# Exploring replacements in a minibinder against a DUF7006 family protein

The target is a DUF7006 family protein from *Enterococcus faecium*.

Target sequence (possibly one domain of the protein): METNNFKTQYIDRFVVLKEQILQEQDFEIYNYVLELQKELINAIEKISKDTFWHVFPKILAVDSKISLLEKLFPLRKEFQLRGIHLINLIEKDYRTFNKENFGYNLTERCVSSIIFFVD

Starting minibinder sequence: MSKKEKDQVEAEMLIQVIEALLEFSRYLMKNLKNLDVKKTKKKAKKLFDKVMDLANSNDDLDDEFRQFVRDNMKRGIRMVYMMALAEKAAL

Predicted starting complex, target first:
Amino acid sequence: METNNFKTQYIDRFVVLKEQILQEQDFEIYNYVLELQKELINAIEKISKDTFWHVFPKILAVDSKISLLEKLFPLRKEFQLRGIHLINLIEKDYRTFNKENFGYNLTERCVSSIIFFVD
Amino acid sequence: MSKKEKDQVEAEMLIQVIEALLEFSRYLMKNLKNLDVKKTKKKAKKLFDKVMDLANSNDDLDDEFRQFVRDNMKRGIRMVYMMALAEKAAL
């Protein structure tokens, strides 16, 4: 798969989100999506042997936040989640995950002690 | 092949690695409450074999880079799986 196709799949998701968010005039969430888009595109453009483990966690993080936003944005009024409160929820859930899983720095030696499922 | 062309071919292959690891992460998150070890191993192996088939069938890649792909798929699968187990424990 070409780099352009990979970026295009995410760009299409961002377009759908931005249209929904602008229709509701949630400018805080709109700006958040713009920042997620910038972070993702920058990480994808830097993919190389030397940067793989620097950029992959960033790509995974943004993918997770987009997925959460896609699930939570349609429900925000039901749960009374205004712009900044929705952003904080998404960022809190991701920060808790990162602190518990990346806060101890997964070095190659630490990773090698994990149960391997392939060969 | 120029350095620019080699770097581009390698970057495109690494996108395949990233896509496979993202697919594995999404699989784990979807099945988080009822993770089955045998099905999880089967999914991981399917994704690993798919990526290695792509790497091995691409004549523009050298064997050193194919080994890099293999090693980083294994490391990525372990990393993504451990992240899912940590998320499950937090439920």
């Amino acid at each position: 798969m070409e780099t352009n196709n990979f970026k295009t799949q995410y760009i299409d998701r961002f377009v759908v989100l931005k249209e929904q968010i602008l229709q509701e005039q949630d400018f805080e969430i709109y700006n958040y999506v713009l920042e997620l888009q910038k972070e993702l595109i920058n990480a994808i453009e830097k993919i190389s042997k030397d940067t793989f483990w620097h950029v992959f966690p960033k790509i995974l993080a943004v993918d997770s936040k987009i997925s959460l936003l896609e699930k939570l944005f349609p429900l925000r009024k039901e749960f009374q989640l205004r712009g900044i409160h929705l952003i904080n929820l998404i960022e809190k859930d991701y920060r808790t995950f990162n602190k518990e899983n990346f806060g101890y720095n997964l070095t190659e030696r630490c990773v090698s002690s994990i149960i391997f499922f392939v060969d | 092949m120029s350095k620019k062309e080699k770097d581009q071919v390698e970057a495109e292959m690494l996108i395949q690695v990233i896509e496979a690891l993202l697919e594995f992460s999404r699989y784990l998150m979807k099945n988080l409450k009822n993770l089955d070890v045998k099905k999880t191993k089967k999914k991981a192996k399917k994704l690993f074999d798919k990526v290695m088939d792509l790497a091995n069938s691409n004549d523009d890649l050298d064997d050193e880079f194919r080994q890099f792909v293999r090693d980083n798929m294994k490391r990525g699968i372990r990393m993504v799986y451990m992240m899912a187990l940590a998320e499950k424990a937090a439920l």

All structures and binding changes described here are computed predictions, not measurements.

## 1. Ala11Leu + Leu14Phe

Ala11Leu + Leu14Phe seems to hurt predicted binding severely compared with the starting design. That design remains the reference, meaning the best so far and the basis for the next variant.

Both positions lie on the binder's first helix. Ala11 only grazes target Ile47, while Leu14 nestles against target Ile47, Ser48 and Phe52. The variant cannot be placed reliably on the target, so its contacts are unknown. Crowding by the larger side chains is plausible, but either replacement could be responsible.

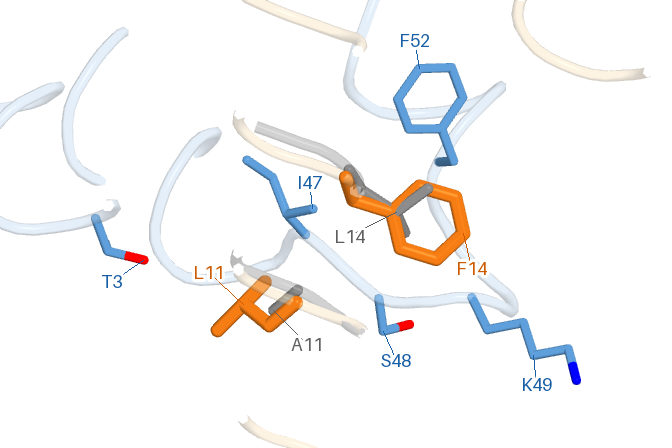
Ala11Leu + Leu14Phe near target Thr3, Ile47, Ser48, Lys49 and Phe52, with old side chains gray, new ones orange and target residues blue. These views use one predicted model apiece and draw its polar contacts as dashes; some don't hold up in repeat predictions, and the text doesn't count them.

## 2. Ala11Glu + Arg26Met

Consider Ala11Glu + Arg26Met. Relative to the reference, predicted affinity is about the same, and the pair is not kept.

Glu11 brushes target Ile47 much as alanine does. Farther along the first helix, Arg26 forms a hydrogen bond with target Tyr10 and a salt bridge with target Asp63, but also sits near the positive charge of target Arg13. Met26 makes no lasting contact. Losing attraction and repulsion together may roughly balance out.

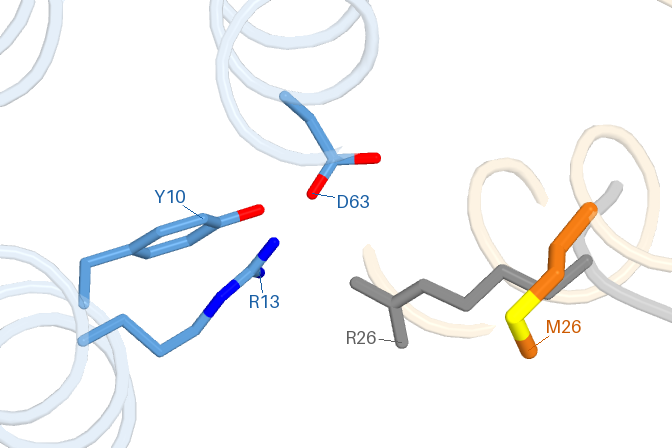
Arg26Met with target Tyr10, Arg13 and Asp63.

## 3. Leu21Tyr

Leu21Tyr greatly weakens predicted binding to the target, so the reference keeps its leucine.

Leu21, on the first helix, rests against target Phe56. With tyrosine there, no dependable bound arrangement emerges. A likely explanation is that this hydrophobic spot cannot accommodate a larger, rigid ring tipped with a polar hydroxyl.

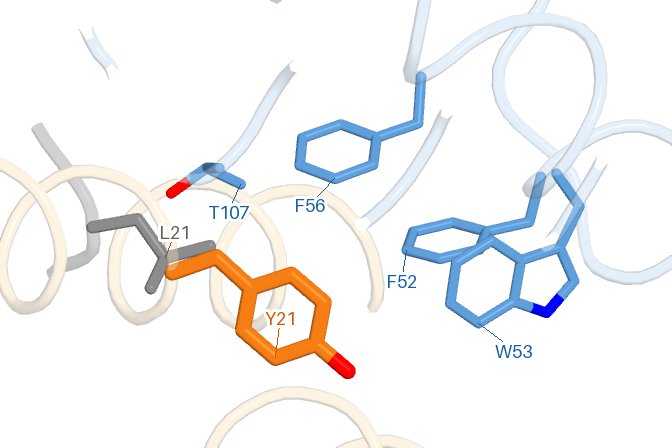
Leu21Tyr with target Phe52, Trp53, Phe56 and Thr107.

## 4. Leu22Met + Ala90Leu

The computed affinity of the Leu22Met + Ala90Leu variant declines relative to the reference, and both replacements are dropped.

Leu22, on the first helix, touches target Phe6, Leu60 and Asp63. Methionine keeps Phe6 and Asp63 but loses Leu60, and binder Ile15 also loses target Thr3. Position 90, on the third helix, has no stable contact with either side chain. This suggests that branched leucine fills the site at 22 better, although the pair does not isolate that effect.

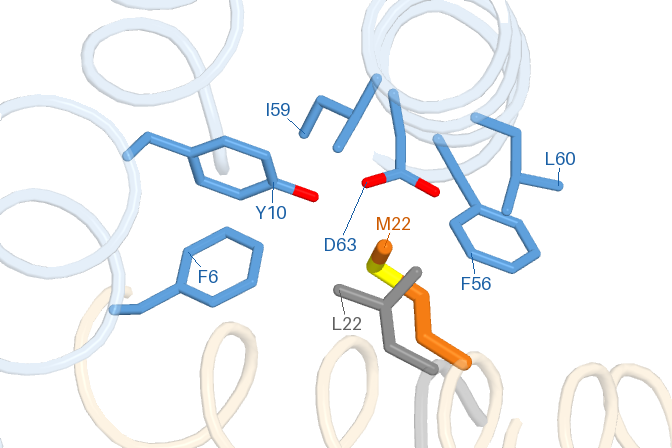
Leu22Met with target Phe6, Tyr10, Phe56, Ile59, Leu60 and Asp63.

## 5. Arg78Pro

The Arg78Pro replacement is roughly neutral for predicted affinity and is not carried forward.

Arginine and proline both lean on target Ile114 from the third helix. Elsewhere, binder Ile15 gains contact with target Ile47, and binder Asn72 with target Phe52. Proline usually strains a helix because it lacks a backbone NH for hydrogen bonding, but no net cost appears here.

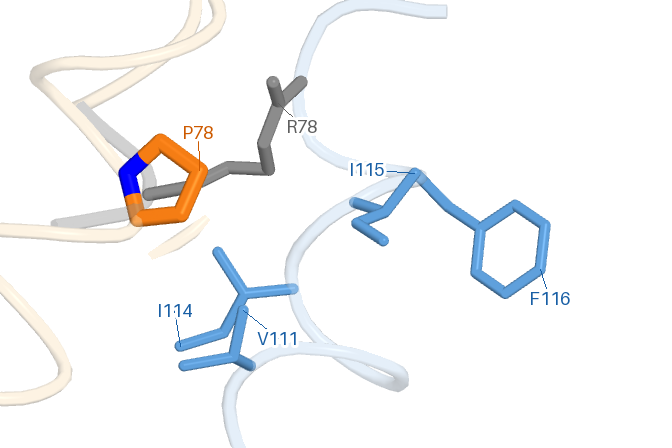
Arg78Pro with target Val111, Ile114, Ile115 and Phe116.

## 6. Val80Ile

Val80Ile seems not to matter for predicted binding, and valine stays.

Val80, on the third helix, sits against target Phe56. The slightly larger isoleucine only skims target Phe56 and Leu60. Its extra carbon is apparently tolerated without making the fit any closer.

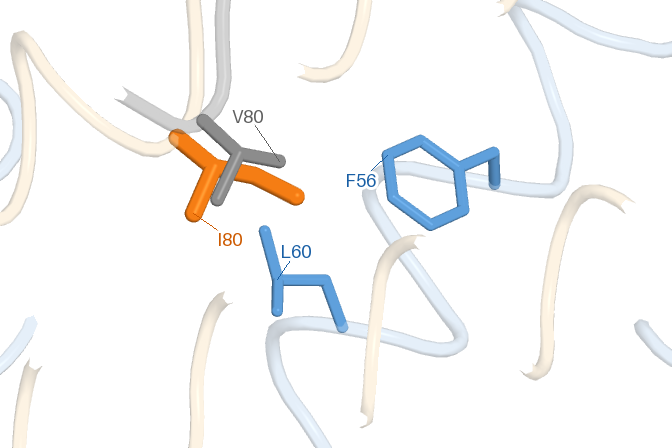
Val80Ile with target Phe56 and Leu60.

## 7. Ala11Lys

Consider Ala11Lys. Relative to the reference, predicted affinity is raised, and this variant becomes the new reference.

Where alanine scarcely reaches target Ile47, lysine lies against it and donates a hydrogen bond to the backbone of target Glu45. Lysine probably suits the site because its long hydrocarbon stem can cover a nonpolar surface while its amino group reaches a backbone carbonyl. The glutamate tried earlier has no equivalent donor.

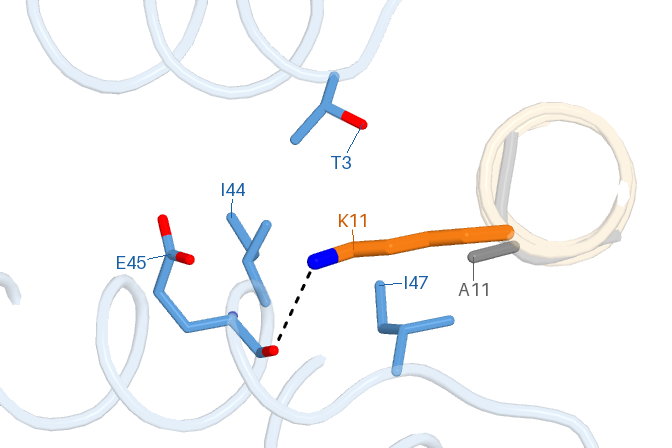
Ala11Lys with target Thr3, Ile44, Glu45 and Ile47.

## 8. Asp60Asn

Asp60Asn leaves predicted binding essentially unchanged and is not adopted.

Binder position 60 lies in a loop, and neither side chain holds a contact with the target. Removing a charge there would be expected to do little. Binder Ile77 loses its contact with target Val118, at no evident cost.

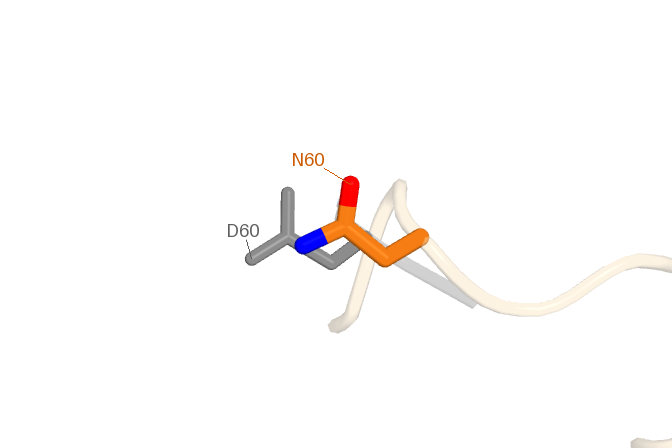
Asp60Asn, with no target residue close enough to draw.

## 9. Leu22Asp

The computed affinity of the Leu22Asp variant falls far below that of the reference, so leucine stays.

The variant has no reliable placement on the target. Leu22 normally meets target Phe6, Leu60 and Asp63, so aspartate would put a short, charged group beside both hydrophobic side chains and another negative charge. Lost packing, the cost of shedding water and repulsion could all contribute.

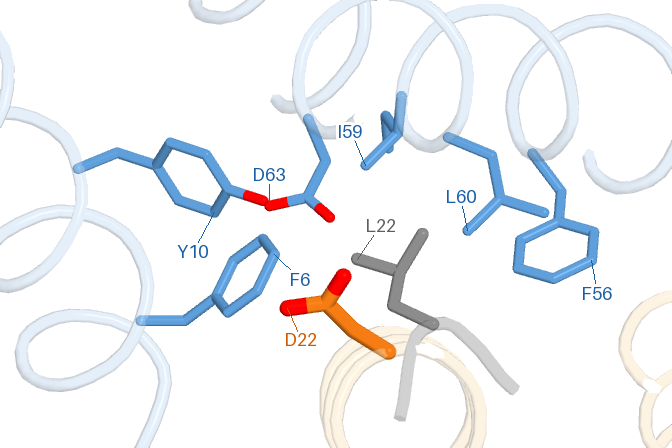
Leu22Asp with target Phe6, Tyr10, Phe56, Ile59, Leu60 and Asp63.

## 10. Met29Arg + Asp60Asn

The Met29Arg + Asp60Asn replacements are about neutral for predicted affinity, and the reference stands.

Met29, on the first helix, has no lasting partner, whereas arginine forms a salt bridge with target Asp93. Binder loop position 60 remains out of contact. Binder Met82 picks up target Thr107, while binder Ile77 loses target Val118. A new salt bridge need not help, perhaps because water already stabilizes the separate charges well.

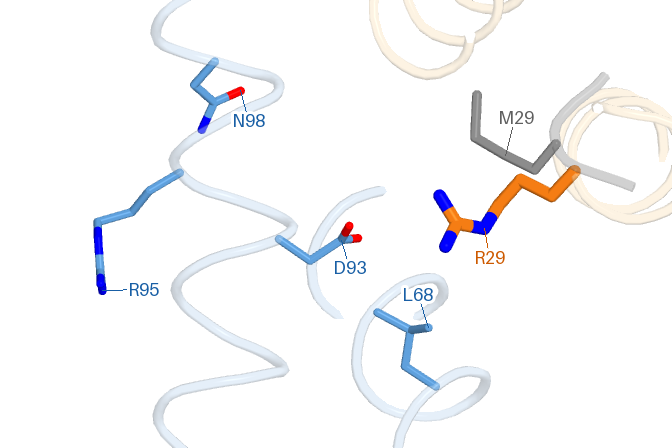
Met29Arg with target Leu68, Asp93, Arg95 and Asn98.

## 11. Val80Trp

Val80Trp seems to hurt predicted binding badly and is discarded.

Tryptophan keeps valine's contact with target Phe56 and adds target Leu60, but the binder shifts. Binder Lys11, Ile15 and Leu22 gain packing against target Glu45, Ile47 and Phe56, respectively. Meanwhile binder Leu22, Ile77 and Arg78 lose target Asp63, Val118 and Ile115, respectively. Since isoleucine is tolerated here, the much bulkier ring probably pushes the binder into a poorer overall fit.

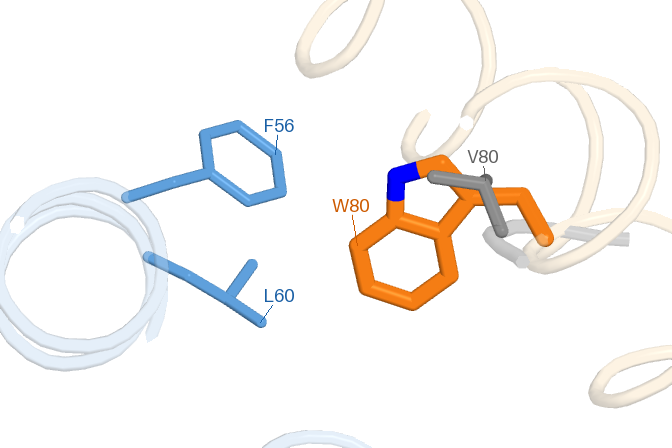
Val80Trp with target Phe56 and Leu60, the old binder superimposed on the new pose.

## 12. Ile77Phe + Arg78Met

Consider Ile77Phe + Arg78Met. Relative to the reference, predicted affinity is neither clearly raised nor lowered, and the pair is left behind.

On the reference's third helix, Ile77 contacts target Val118, and Arg78 contacts target Ile114 and Ile115. Phe77 merely grazes target Phe117, as Met78 does target Cys110. Binder Lys41 gains target Phe116, while binder Lys74 loses a salt bridge with target Asp119. So much rearrangement with so little effect suggests that individual contacts with the target's C-terminal stretch contribute little.

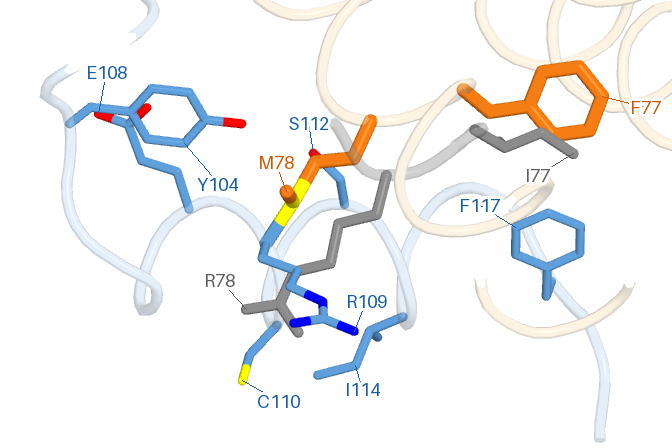
Ile77Phe + Arg78Met with target residues including Glu108, Cys110, Ile114 and Phe117.

## 13. Ile15Arg + Val37Trp

Ile15Arg + Val37Trp sharply weakens predicted binding, and neither replacement is kept.

Ile15, on the first helix, fits against target Thr3 and Phe6. Arginine trades these for target Ile44 and brings its positive charge close to target Lys7. On the second helix, Val37 and Trp37 both touch target Phe117. Lost packing and repulsion at position 15 are the likelier cause, though the tryptophan may contribute.

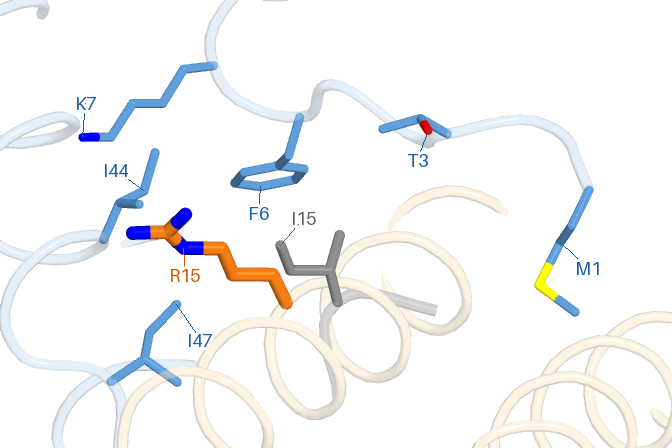
Ile15Arg with target Met1, Thr3, Phe6, Lys7, Ile44 and Ile47.

## 14. Leu14Tyr

The computed affinity of the Leu14Tyr variant declines steeply relative to the reference, which keeps Leu14.

Tyrosine retains leucine's partners, target Ile47, Ser48, Lys49 and Phe52, and adds a hydrogen bond to the Lys49 backbone. However, binder Lys11 loses target Ile47, and binder Phe65 loses target Lys49. The ring may displace its neighbors at a cost the new bond cannot repay. The first variant, which includes Leu14Phe, fits this reading too.

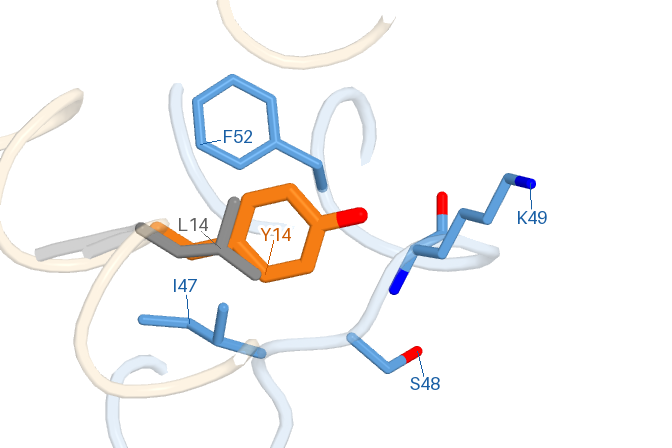
Leu14Tyr with target Ile47, Ser48, Lys49 and Phe52.

## 15. Glu12Gln + Phe68Glu

The Glu12Gln + Phe68Glu replacements enhance predicted affinity, and both join Ala11Lys in the new reference.

Glu12, on the first helix, touches target Glu2 and Thr3 and hydrogen bonds to the backbone and side chain of Thr3. Gln12 stays against Glu2 and bonds to its backbone instead. On the third helix, Phe68 rests against target Lys49, which Glu68 only brushes. Binder Asn72 gains target Phe52, and binder Arg78 forms a salt bridge with target Glu108.

Removing a negative charge beside target Glu2 may help. So may adding one near target Lys49, although no salt bridge appears there. Neither replacement is tested alone, so the credit belongs to the pair.

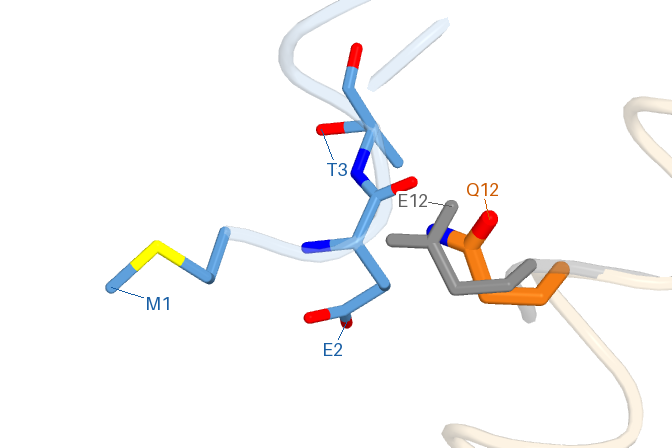
Glu12Gln with target Met1, Glu2 and Thr3.

## 16. Gly76Gln

Gly76Gln seems to hurt predicted binding greatly, so glycine stays.

Gly76, on the third helix, lies just within reach of target Trp53. Glutamine presses against target Phe52, Trp53 and Phe56, while binder Asn72 loses Phe52. Glycine probably lets the helix approach these rings closely, whereas glutamine wedges a polar side chain among them.

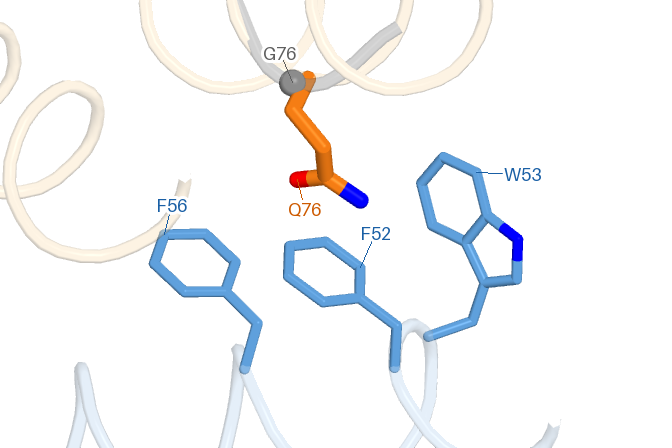
Gly76Gln with target Phe52, Trp53 and Phe56, the old binder superimposed on the new pose.

## The resulting design and what the target favors

The best design carries Ala11Lys + Glu12Gln + Phe68Glu. It is predicted to bind far better than the starting design, with a confidently modelled interface.

Final sequence: MSKKEKDQVEKQMLIQVIEALLEFSRYLMKNLKNLDVKKTKKKAKKLFDKVMDLANSNDDLDDEFRQEVRDNMKRGIRMVYMMALAEKAAL

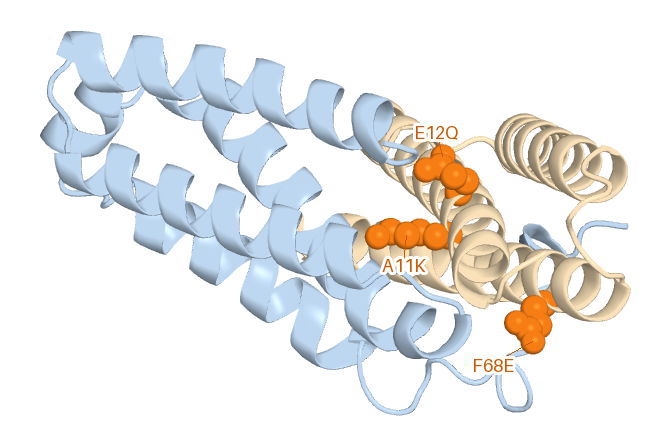
The final complex, with the target pale blue, the binder pale orange and side chains that differ from the start as orange spheres.

The predictions favor preserving a closely fitted hydrophobic core. On the binder's first helix, Leu14, Ile15, Ile18, Leu21 and Leu22 cover a target surface built around Phe6, Ile47, Phe52, Phe56 and Leu60. From the third helix, Asn72, Met79, Val80 and Met83 extend the interface across target Trp53, Phe56, Phe97 and Phe102. Binder positions 18, 72, 79 and 83 are never varied, so their roles rest on modelled contacts alone.

Within this core, the favored binder residues are leucine at 14, 21 and 22, isoleucine at 15, glycine at 76, and valine or isoleucine at 80. The predictions argue against aromatic rings at 14, 21 and 80, a negative charge at 22, a large polar side chain at 76, and probably a positive charge at 15.

The predicted gains come from polar residues around the core: lysine at binder position 11, which reaches the target backbone, and glutamine at 12 together with glutamate at 68. Binder positions 26, 29, 60, 77 and 78 tolerate the changes tried, mostly in pairs, without benefit. Overall, the predictions favor tuning hydrogen bonds and charge at the rim while keeping extra bulk and charge out of the center.